The target is the XRE family transcriptional regulator with a cupin sensor.

Target sequence: MTDASAGRVSAVTSAVARQVRELRAARGWSFEELAGRSGVSKGMLVQIEGARTNPSIGTLCRVADAFGVNIAHLLEPVEERTVRITAAGEAPVLWRGEHGGGAQLLSGLGEPDLVELWDWRLQPGETHHSPDHPRGTREVLHVLTGTATVVVDGVAHVVRGGETIEFHADREHGYRNAGDEPVRLVMVVVTPSGEWDRRTRSRRPRQGMAPDAVGGEVRRTSPRGPDEPGDR

Starting minibinder sequence: MSKLSSEERDRVIRQMRHLVQFVHRNKDFISEENADRLFEAFFRVRFDPDGDAAPAREFFKVMMEALEEYFKRKAAQ

Folding the sequences together gives this model.
């Protein structure tokens, strides 16, 4: 075992062990309770908290979901800041268009629902195709400049500067600039989480965001009706 | 990635976004090269129409390398 190899396994493994221990303790949960909520065996959870195993990403996601946190919280404590400012150059570019367009994830709020704010720039001729997102995902897209074409489940919608479109994003969708001017738009993507779903069911606060809602603003068209991956 | 239901698969993909953002927010502790590699691996997972396990394994590998760098540099601050 080399120092580099040992450092890799023990550093990440130790961080996960610490955070899982702290999160479980904060909730007063036994290993048995965490096992029931996560679907991860009690023996595996003991190994994780003991820093004796390097769990898979699937296992980490199950544990994060059980705690109602995003997976980054299993690596390091969430900072309790009242205010966070992200500089213009700090947002990651997570998509690049063929003619210089791009999409930046400006912010991601992860408890209890995942809320993402994006800045999209589409040059003339650029298209982004997105497969369906998790069930219940909603997108709100506001065009700042230019004219965007938003395709949802095969149906095109023209969205001009100053206009806003909201749609169920748990089906195929895409954004296209069919015009001759650059498009800039901002987008909010809201993806329900398990813990938030439980709380919102008891309080009825999910008016614009139902995990099982589909087909509100978007019709399942006849040409694409037989292929319905998100609605089965 | 293990075999997951469609809903579980979607939640795992969602969590990948948070790992990418975590790495990017901590660029003082992670090289631009490793952050870029993670970005590329994330997009390969997003553009894999067949759900092949290979892109997901590559993402996990790159993520672990970036996290190793993060913890090493943070401990040395």
């Amino acid at each position: 075992m080399t120092d580099a190899s040992a450092g890799r396994v023990s550093a990440v493994t130790s961080a996960v062990a610490r955070q899982v221990r702290e999160l479980r303790a904060a909730r007063g949960w036994s290993f048995e309770e965490l096992a029931g909520r996560s679907g991860v065996s009690k023996g595996m959870l003991v190994q994780i908290e003991g820093a004796r195993t390097n769990p898979s990403i699937g296992t980490l996601c199950r544990v994060a979901d059980a705690f109602g946190v995003n997976i980054a919280h299993l690596l390091e404590p969430v900072e309790e800041r009242t205010v966070r400012i992200t500089a213009a150059g700090e947002a990651p570019v997570l998509w690049r268009g063929e003619h210089g367009g791009g999409a930046q994830l400006l912010s991601g709020l992860g408890e209890p629902d995942l809320v993402e704010l994006w800045d999209w720039r589409l040059q003339p001729g650029e298209t982004h195709h997105s497969p369906d997102h998790p069930r219940g995902t909603r997108e709100v897209l506001h065009v700042l400049t230019g004219t965007a074409t938003v395709v949802v489940d095969g149906v095109a919608h023209v969205v001009r500067g100053g206009e806003t479109i909201e749609f169920h994003a748990d089906r195929e969708h895409g954004y296209r600039n069919a015009g001759d001017e650059p498009v800039r738009l901002v987008m909010v993507v809201v993806t329900p989480s398990g813990e938030w779903d439980r709380r919102t069911r008891s309080r009825r606060p999910r008016q614009g965001m139902a995990p099982d809602a589909v087909g509100g603003e978007v019709r399942r068209t006849s040409p694409r009706g037989p292929d319905e991956p998100g609605d089965r | 990635m293990s075999k997951l239901s469609s809903e579980e698969r979607d939640r795992v993909i969602r969590q990948m976004r948070h790992l990418v953002q975590f790495v990017h927010r901590n660029k003082d502790f992670i090289s631009e090269e490793n952050a870029d590699r993670l970005f590329e691996a994330f997009f390969r997972v997003r553009f894999d129409p067949d759900g092949d396990a290979a892109p997901a394994r590559e993402f996990f590998k790159v993520m672990m390398e970036a996290l190793e760098e993060y913890f090493k540099r943070k401990a040395a601050q």

All structures and binding effects described here are predicted by computation, and none has been measured.

The first candidate puts glutamine in place of the binder's His18, in helix 1, and arginine in place of Phe43, in helix 2. His18 rests against the target's Asn70 and Leu114, and Phe43 against its Leu94 and Trp95. After these replacements, the binder is predicted to hold on more tightly than the starting design. Both new residues keep those neighbours and add a hydrogen bond, Gln18 to the target's Asn70 and Arg43 to its Val93 backbone. Either bond may help, and both replacements carry forward.

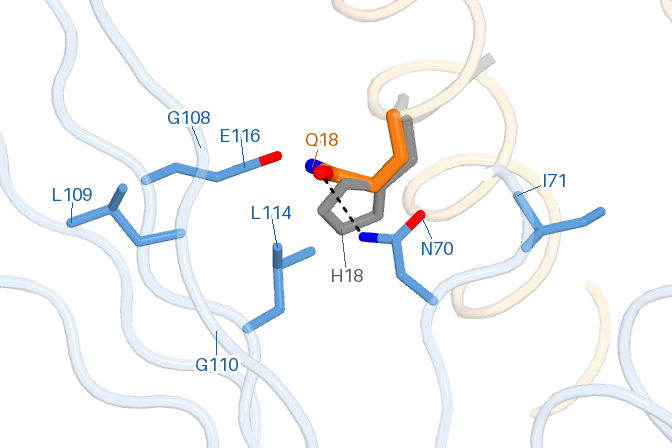
Glutamine (orange) in place of His18 (gray), with target residues including Asn70 and Leu114 in blue. Each close-up shows one of several predicted models, with close polar atoms joined by dashes; the text goes by what most predictions agree on, which may be fewer bonds.

Next come glutamine in place of Arg17 (helix 1) and isoleucine in place of Phe42 (helix 2). Both old residues touch the target's Leu94, and Arg17 also lies against its Trp118 and forms a salt bridge with its Glu116. This sequence is predicted to bind far more loosely than the best design so far and is dropped. It has no reliable bound structure to inspect, but neutral glutamine cannot form that salt bridge, a plausible cause.

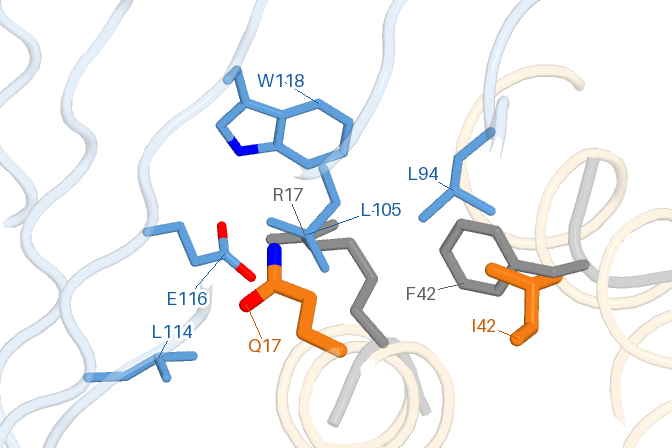
Glutamine in place of Arg17 and isoleucine in place of Phe42, overlaid on the earlier complex near the target's Leu94, Glu116 and Trp118.

The third candidate has glutamate in place of both Met1, which makes no lasting contact, and Arg11, which meets the target's Pro134 from helix 1. The predicted change is a decrease in binding, so neither stays. Glu1 remains unengaged, while Glu11 lands near the target's Asp65 as the binder shifts. Repulsion between the two acids is the likely cost.

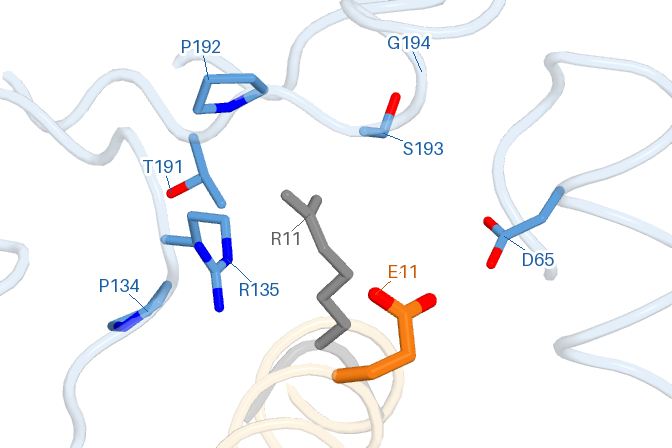
Glutamate in place of Arg11, with the target's Asp65 and Pro134.

Now leucine goes in place of Gln21 (helix 1), with tryptophan in place of Phe60 and aspartate in place of Glu68 (both helix 3). On the target, Gln21 touches Ser107 and Gly108, Phe60 touches Ile57 and Leu60, and Glu68 hydrogen-bonds to Ser10 and the nearby backbone. With these replacements, the binder is expected to bind more tightly, and it becomes the best design so far. Leu21 reaches the target's Pro92 and Leu105, while Trp60 adds a hydrogen bond to its Pro55 backbone. These gains may outweigh the hydrogen bonds lost at positions 21 and 68.

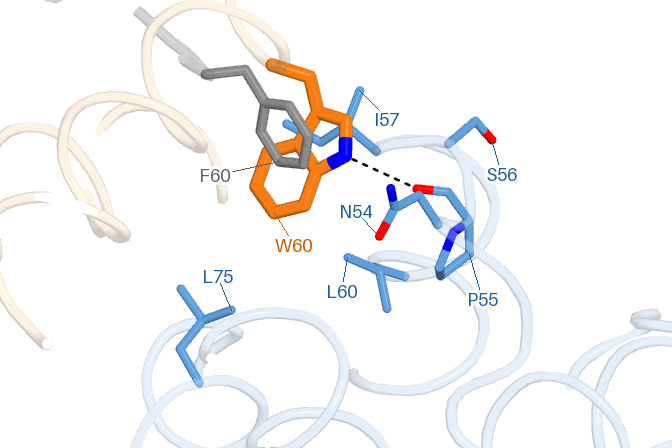
Tryptophan in place of Phe60, with the target's Pro55, Ser56, Ile57 and Leu60.

The following candidate has serine in place of Asp10, leucine in place of Ile13 and tyrosine in place of Phe39. In helix 1, Asp10 touches the target's Pro134 and Ile13 has no regular partner; in helix 2, Phe39 meets the target's Val93 and Leu94. The modelled interaction roughly matches that of the best design so far, which stands. Ser10 adds the target's His133, but the other two keep their predecessors' roles, consistent with little net change.

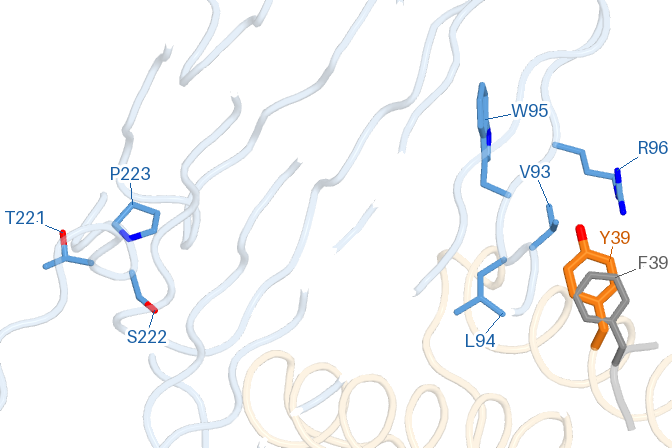
Tyrosine in place of Phe39, with the target's Val93 and Leu94.

Consider glutamate in place of Asp10, beside the target's Pro134, and valine in place of Leu67, which spans the target's Val12 and Leu75 from helix 3. The predicted grip loosens, and the pair is discarded. Glu10 still touches the proline, but Val67 no longer reaches the target's Leu75. The shorter side chain may leave this hydrophobic patch poorly filled.

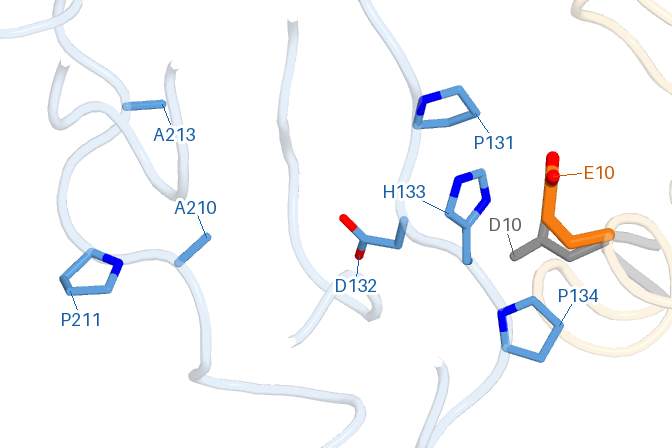
Glutamate in place of Asp10, with the target's His133 and Pro134.

Another candidate puts histidine in place of Gln18, leucine in place of Arg43 and lysine in place of Phe71. Gln18 now hydrogen-bonds to the target's Glu116, Arg43 lies near its Arg224, and Phe71, in helix 3, covers its Ala11, Val12 and Ala15. After these replacements, the binder is predicted to hold on far more loosely, and none is kept. No trustworthy bound structure emerges. A charged lysine on that nonpolar patch is a reasonable suspect, though its effect is not isolated.

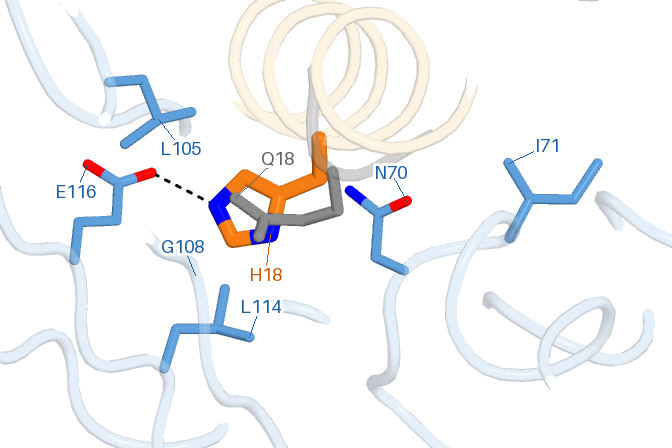
Histidine in place of Gln18, with the target's Asn70, Leu114 and Glu116.

Helix 1 next receives tyrosine in place of both Ser6 and Val20, and isoleucine in place of Arg11. Ser6 has no stable contact, and Val20 touches the target's Pro92. Arg11 forms a salt bridge with the target's Asp197 and a hydrogen bond to its Pro192 backbone. This sequence is predicted to bind more loosely and is set aside. Tyr6 gains a hydrogen bond to the target's Asp132 and Tyr20 reaches its Leu94, but Ile11 merely rests against its Cys61. Losing the arginine's polar links probably outweighs the gains.

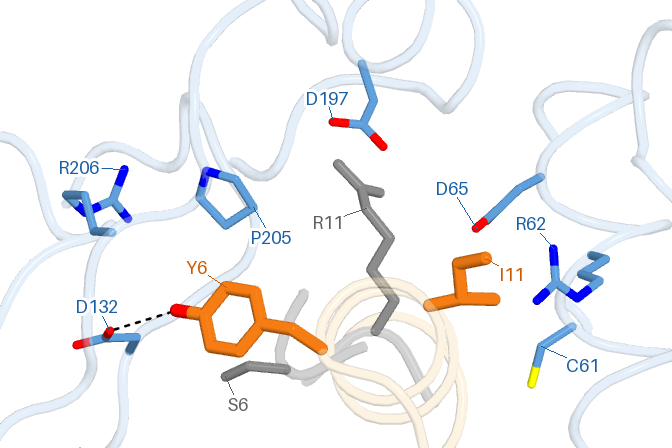
Isoleucine in place of Arg11 and tyrosine in place of Ser6, with the target's Cys61, Asp132 and Asp197.

The ninth candidate has isoleucine in place of Arg17 and tyrosine in place of Arg43. Arg17 pairs with the target's Glu116 and lies along its Leu94, Leu105 and Trp118, while Arg43 sits near its Arg224. The computed change is a large decrease in binding, so both arginines stay. Tyr43 finds the target's Trp95 and His128, but Ile17 touches only its Leu114 and Glu116. Both replacements of Arg17 accompany large losses, suggesting that its reach and charge matter.

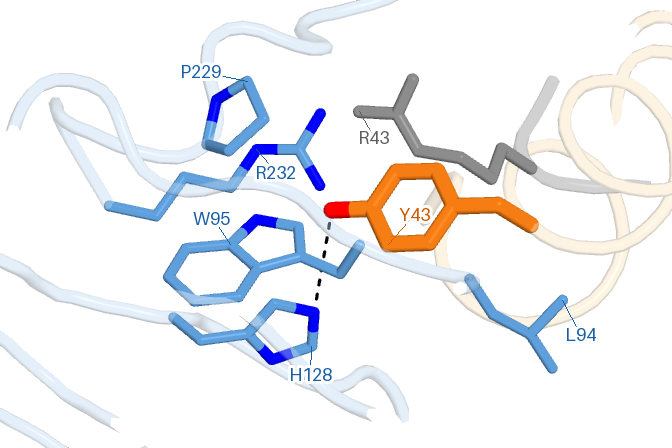
Tyrosine in place of Arg43, with the old binder overlaid on the new complex near the target's Trp95 and His128.

Now asparagine goes in place of Glu7 and aspartate in place of Phe59. From helix 1, Glu7 touches the target's Pro134 and hydrogen-bonds to its Arg135 backbone; from helix 3, Phe59 meets its Ile57. With this pair, the binder is expected to bind much less tightly, and the candidate is dropped. Asn7 retains only the proline contact, and Asp59 has no lasting partner. Lost reach at one site and lost hydrophobic cover at the other could both contribute.

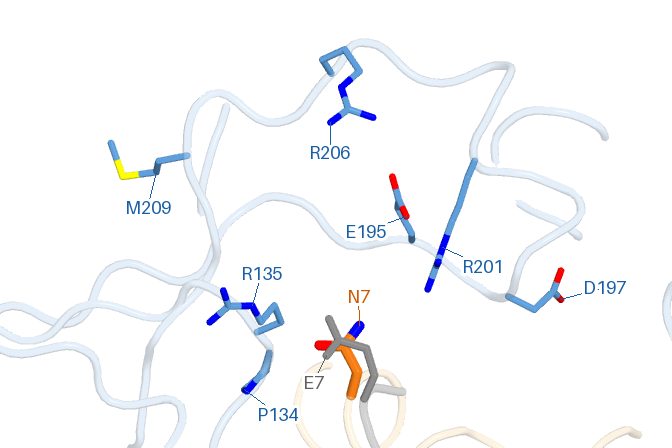
Asparagine in place of Glu7, with the target's Pro134 and Arg135.

The next candidate carries isoleucine in place of Val20, asparagine in place of His24 and tyrosine in place of Phe42. The first two touch the target's Pro92 from helix 1, and Phe42 grazes its Leu94. The predicted interaction is about as strong as that of the best design so far, which is retained. Ile20 and Tyr42 lean on the target's Leu94, and Asn24 hydrogen-bonds to its Glu90 backbone. Contacts lost elsewhere as the binder moves may cancel these gains.

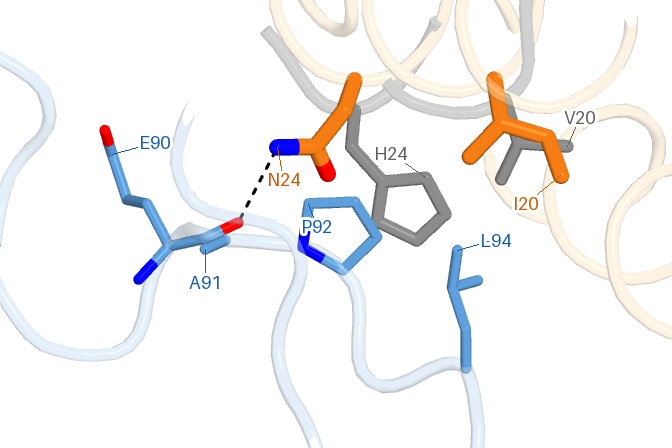
Asparagine in place of His24 and isoleucine in place of Val20, with the target's Glu90, Pro92 and Leu94.

Take aspartate in place of Glu7, leucine in place of Lys27 and arginine in place of Tyr70. Glu7 holds the target's Pro134 and Arg135, Lys27 brushes its Gly89 from a loop, and Tyr70 hydrogen-bonds to its Glu76 from helix 3. The modelled grip loosens greatly, and all three are discarded. Arg70 makes a salt bridge with the target's Glu76, and Leu27 hardly engages. Asp7 loses its hold and the binder's Arg11 also leaves that target loop, suggesting that the shorter acid loosens this end of helix 1.

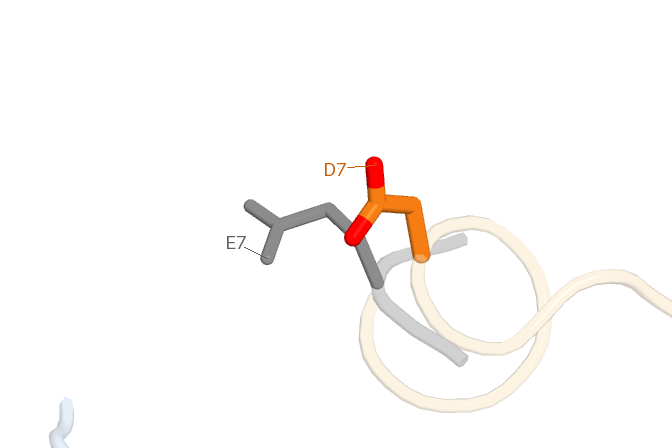
Aspartate in place of Glu7, with the old binder overlaid on the new complex and no target residue near enough to draw.

Another candidate has phenylalanine in place of Asp10, methionine in place of Leu19 and tyrosine in place of Leu67. On the target, Asp10 touches Pro134, Leu19 touches Ile71 from helix 1, and Leu67 touches Val12 and Leu75. After these replacements, the binder is predicted to hold on far more loosely, so none carries forward. Phe10 and Met19 keep their partners, but Tyr67 loses the target's Val12, and the binder's Glu7 and Arg11 leave its Pro134. The bulky rings may force this rearrangement.

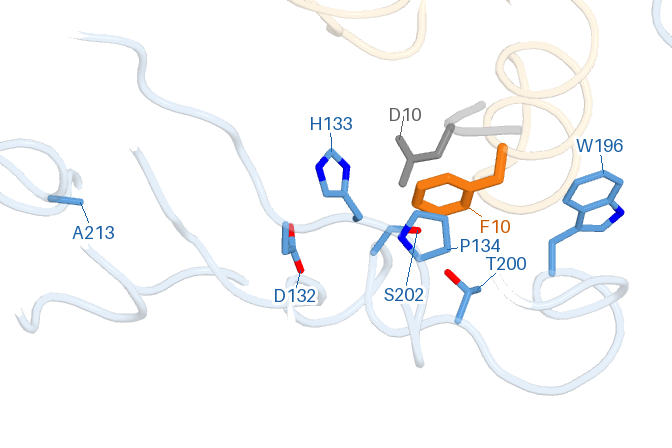
Phenylalanine in place of Asp10, with the target's His133 and Pro134.

Aspartate in place of Glu7 returns, now with alanine in place of Leu19 and phenylalanine in place of Tyr70. The old residues engage the target's Pro134 and Arg135, its Ile71 and its Glu76, respectively. This sequence is predicted to bind much more loosely and is dropped. Asp7 again has no lasting contact, Ala19 scarcely reaches its partner, and Phe70 lacks the hydroxyl for a hydrogen bond. Each trimmed side chain could share the blame.

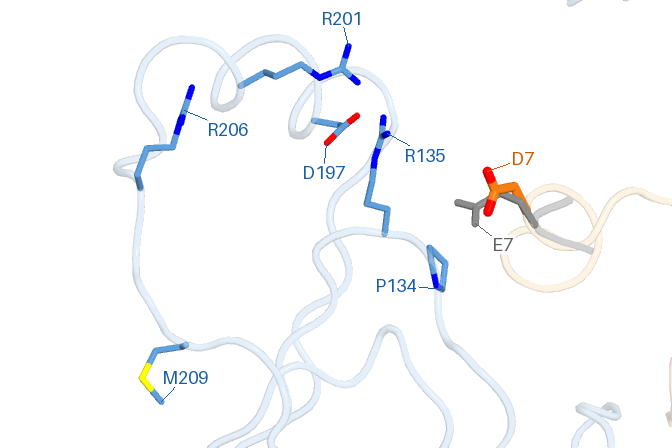
Aspartate in place of Glu7, with the target's Pro134 and Arg135.

Next are histidine in place of Gln18, asparagine in place of His24 and glutamate in place of Trp60. On the target, Gln18 meets Asn70, Leu114 and Glu116, His24 meets Pro92, and Trp60 covers Ser56, Ile57 and Leu60. The predicted change in binding is about nil, and the best design so far stands. His18 still touches the target's Leu114, while Asn24 and Glu60 hydrogen-bond to its backbone at Glu90 and Ile57. These bonds may offset the lost contacts, so neither Gln18 nor Trp60 looks indispensable.

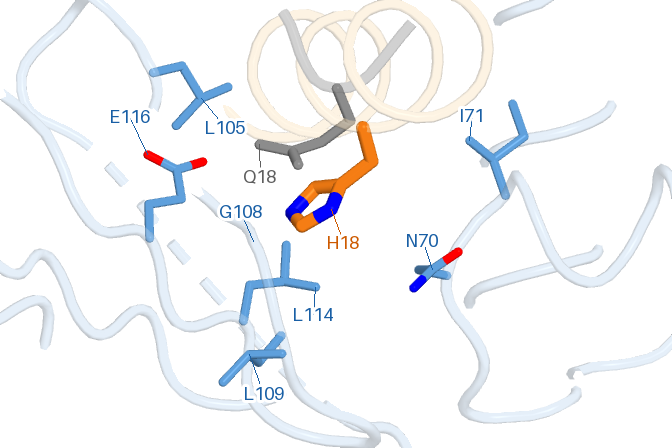
Histidine in place of Gln18, with the target's Asn70, Gly108 and Leu114.

Now come serine in place of Asp10, alanine in place of Arg25 and glutamate in place of Asp68. Asp10 touches the target's Pro134, and Asp68 skims its Ala11 and Val12. Arg25, in helix 1, hydrogen-bonds to the target's Thr86 and Ser107 but crowds its Arg84. With these replacements, the binder is expected to bind more tightly, and all three carry forward. Ser10 adds the target's His133, Ala25 removes a like-charge encounter, and Glu68 regains its hydrogen bond to the target's Ser10. Serine earlier accompanied no net change, so the other two are likelier contributors.

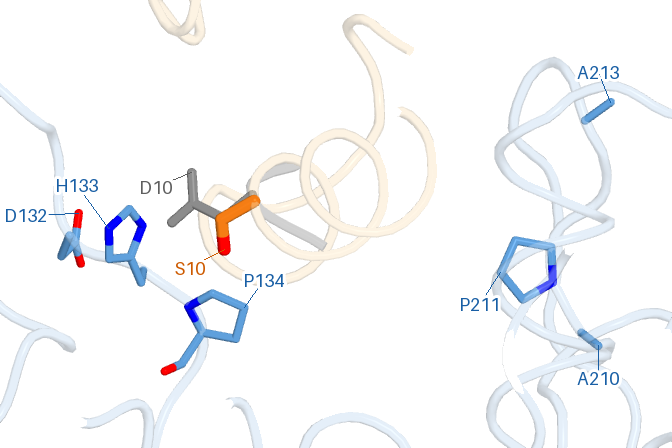
Serine in place of Asp10, with the target's His133 and Pro134.

A further candidate has isoleucine in place of Val12, alanine in place of Leu19 and phenylalanine in place of Arg46. In helix 1, Val12 touches the target's Ile57 and Cys61, and Leu19 its Ile71; Arg46, in a loop, has no regular partner. The predicted interaction is far weaker than that of the best design so far, so none is kept. Ile12 trades the target's Ile57 for Gly58, and Phe46 reaches its His128 and Pro131. Ala19 again falls short of the target's Ile71, a likely source of the loss.

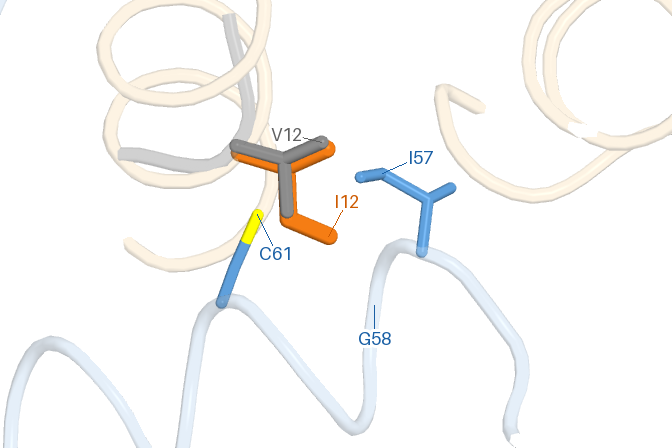
Isoleucine in place of Val12, with the target's Ile57, Gly58 and Cys61.

The best design overall is the sixteenth candidate, predicted to bind far more tightly than the start, with a confidently modelled interface. Its new residues are Ser10, Gln18, Leu21, Ala25, Arg43 and Trp60.

Final sequence: MSKLSSEERSRVIRQMRQLVLFVHANKDFISEENADRLFEAFRRVRFDPDGDAAPAREFWKVMMEALEEYFKRKAAQ

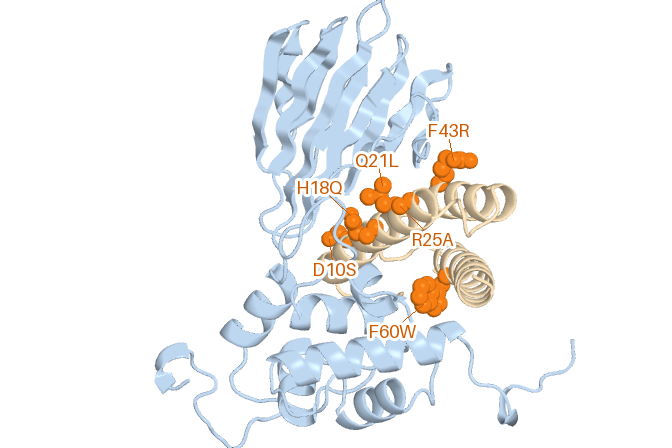
The final complex, with the target pale blue, the binder pale orange and side chains that differ from the start as orange spheres.

Because replacements came in groups, lessons about single positions remain inferences. The predictions favor long, charged side chains along the binder's helix 1: Arg17 against the target's Glu116 and Trp118, Arg11 between its Asp65 and Pro134, and Glu7 reaching its Arg135 backbone. They also favor hydrophobic cover, with the binder's Leu19 on the target's Ile71, Leu21 on Leu105, Phe59 on Ile57, Leu67 across Val12 and Leu75, and Phe71 over Ala11 and Ala15. The binder's Tyr70 and Arg43 supply hydrogen bonds to the target's Glu76 and Val93 backbone, and small residues suit binder positions 10 and 25, while 18, 24 and 60 appear more tolerant. The predictions argue against shortening Glu7 or Leu19, removing Arg11 or Arg17, placing an acid beside the target's Asp65, and putting charges in place of Phe59 or Phe71.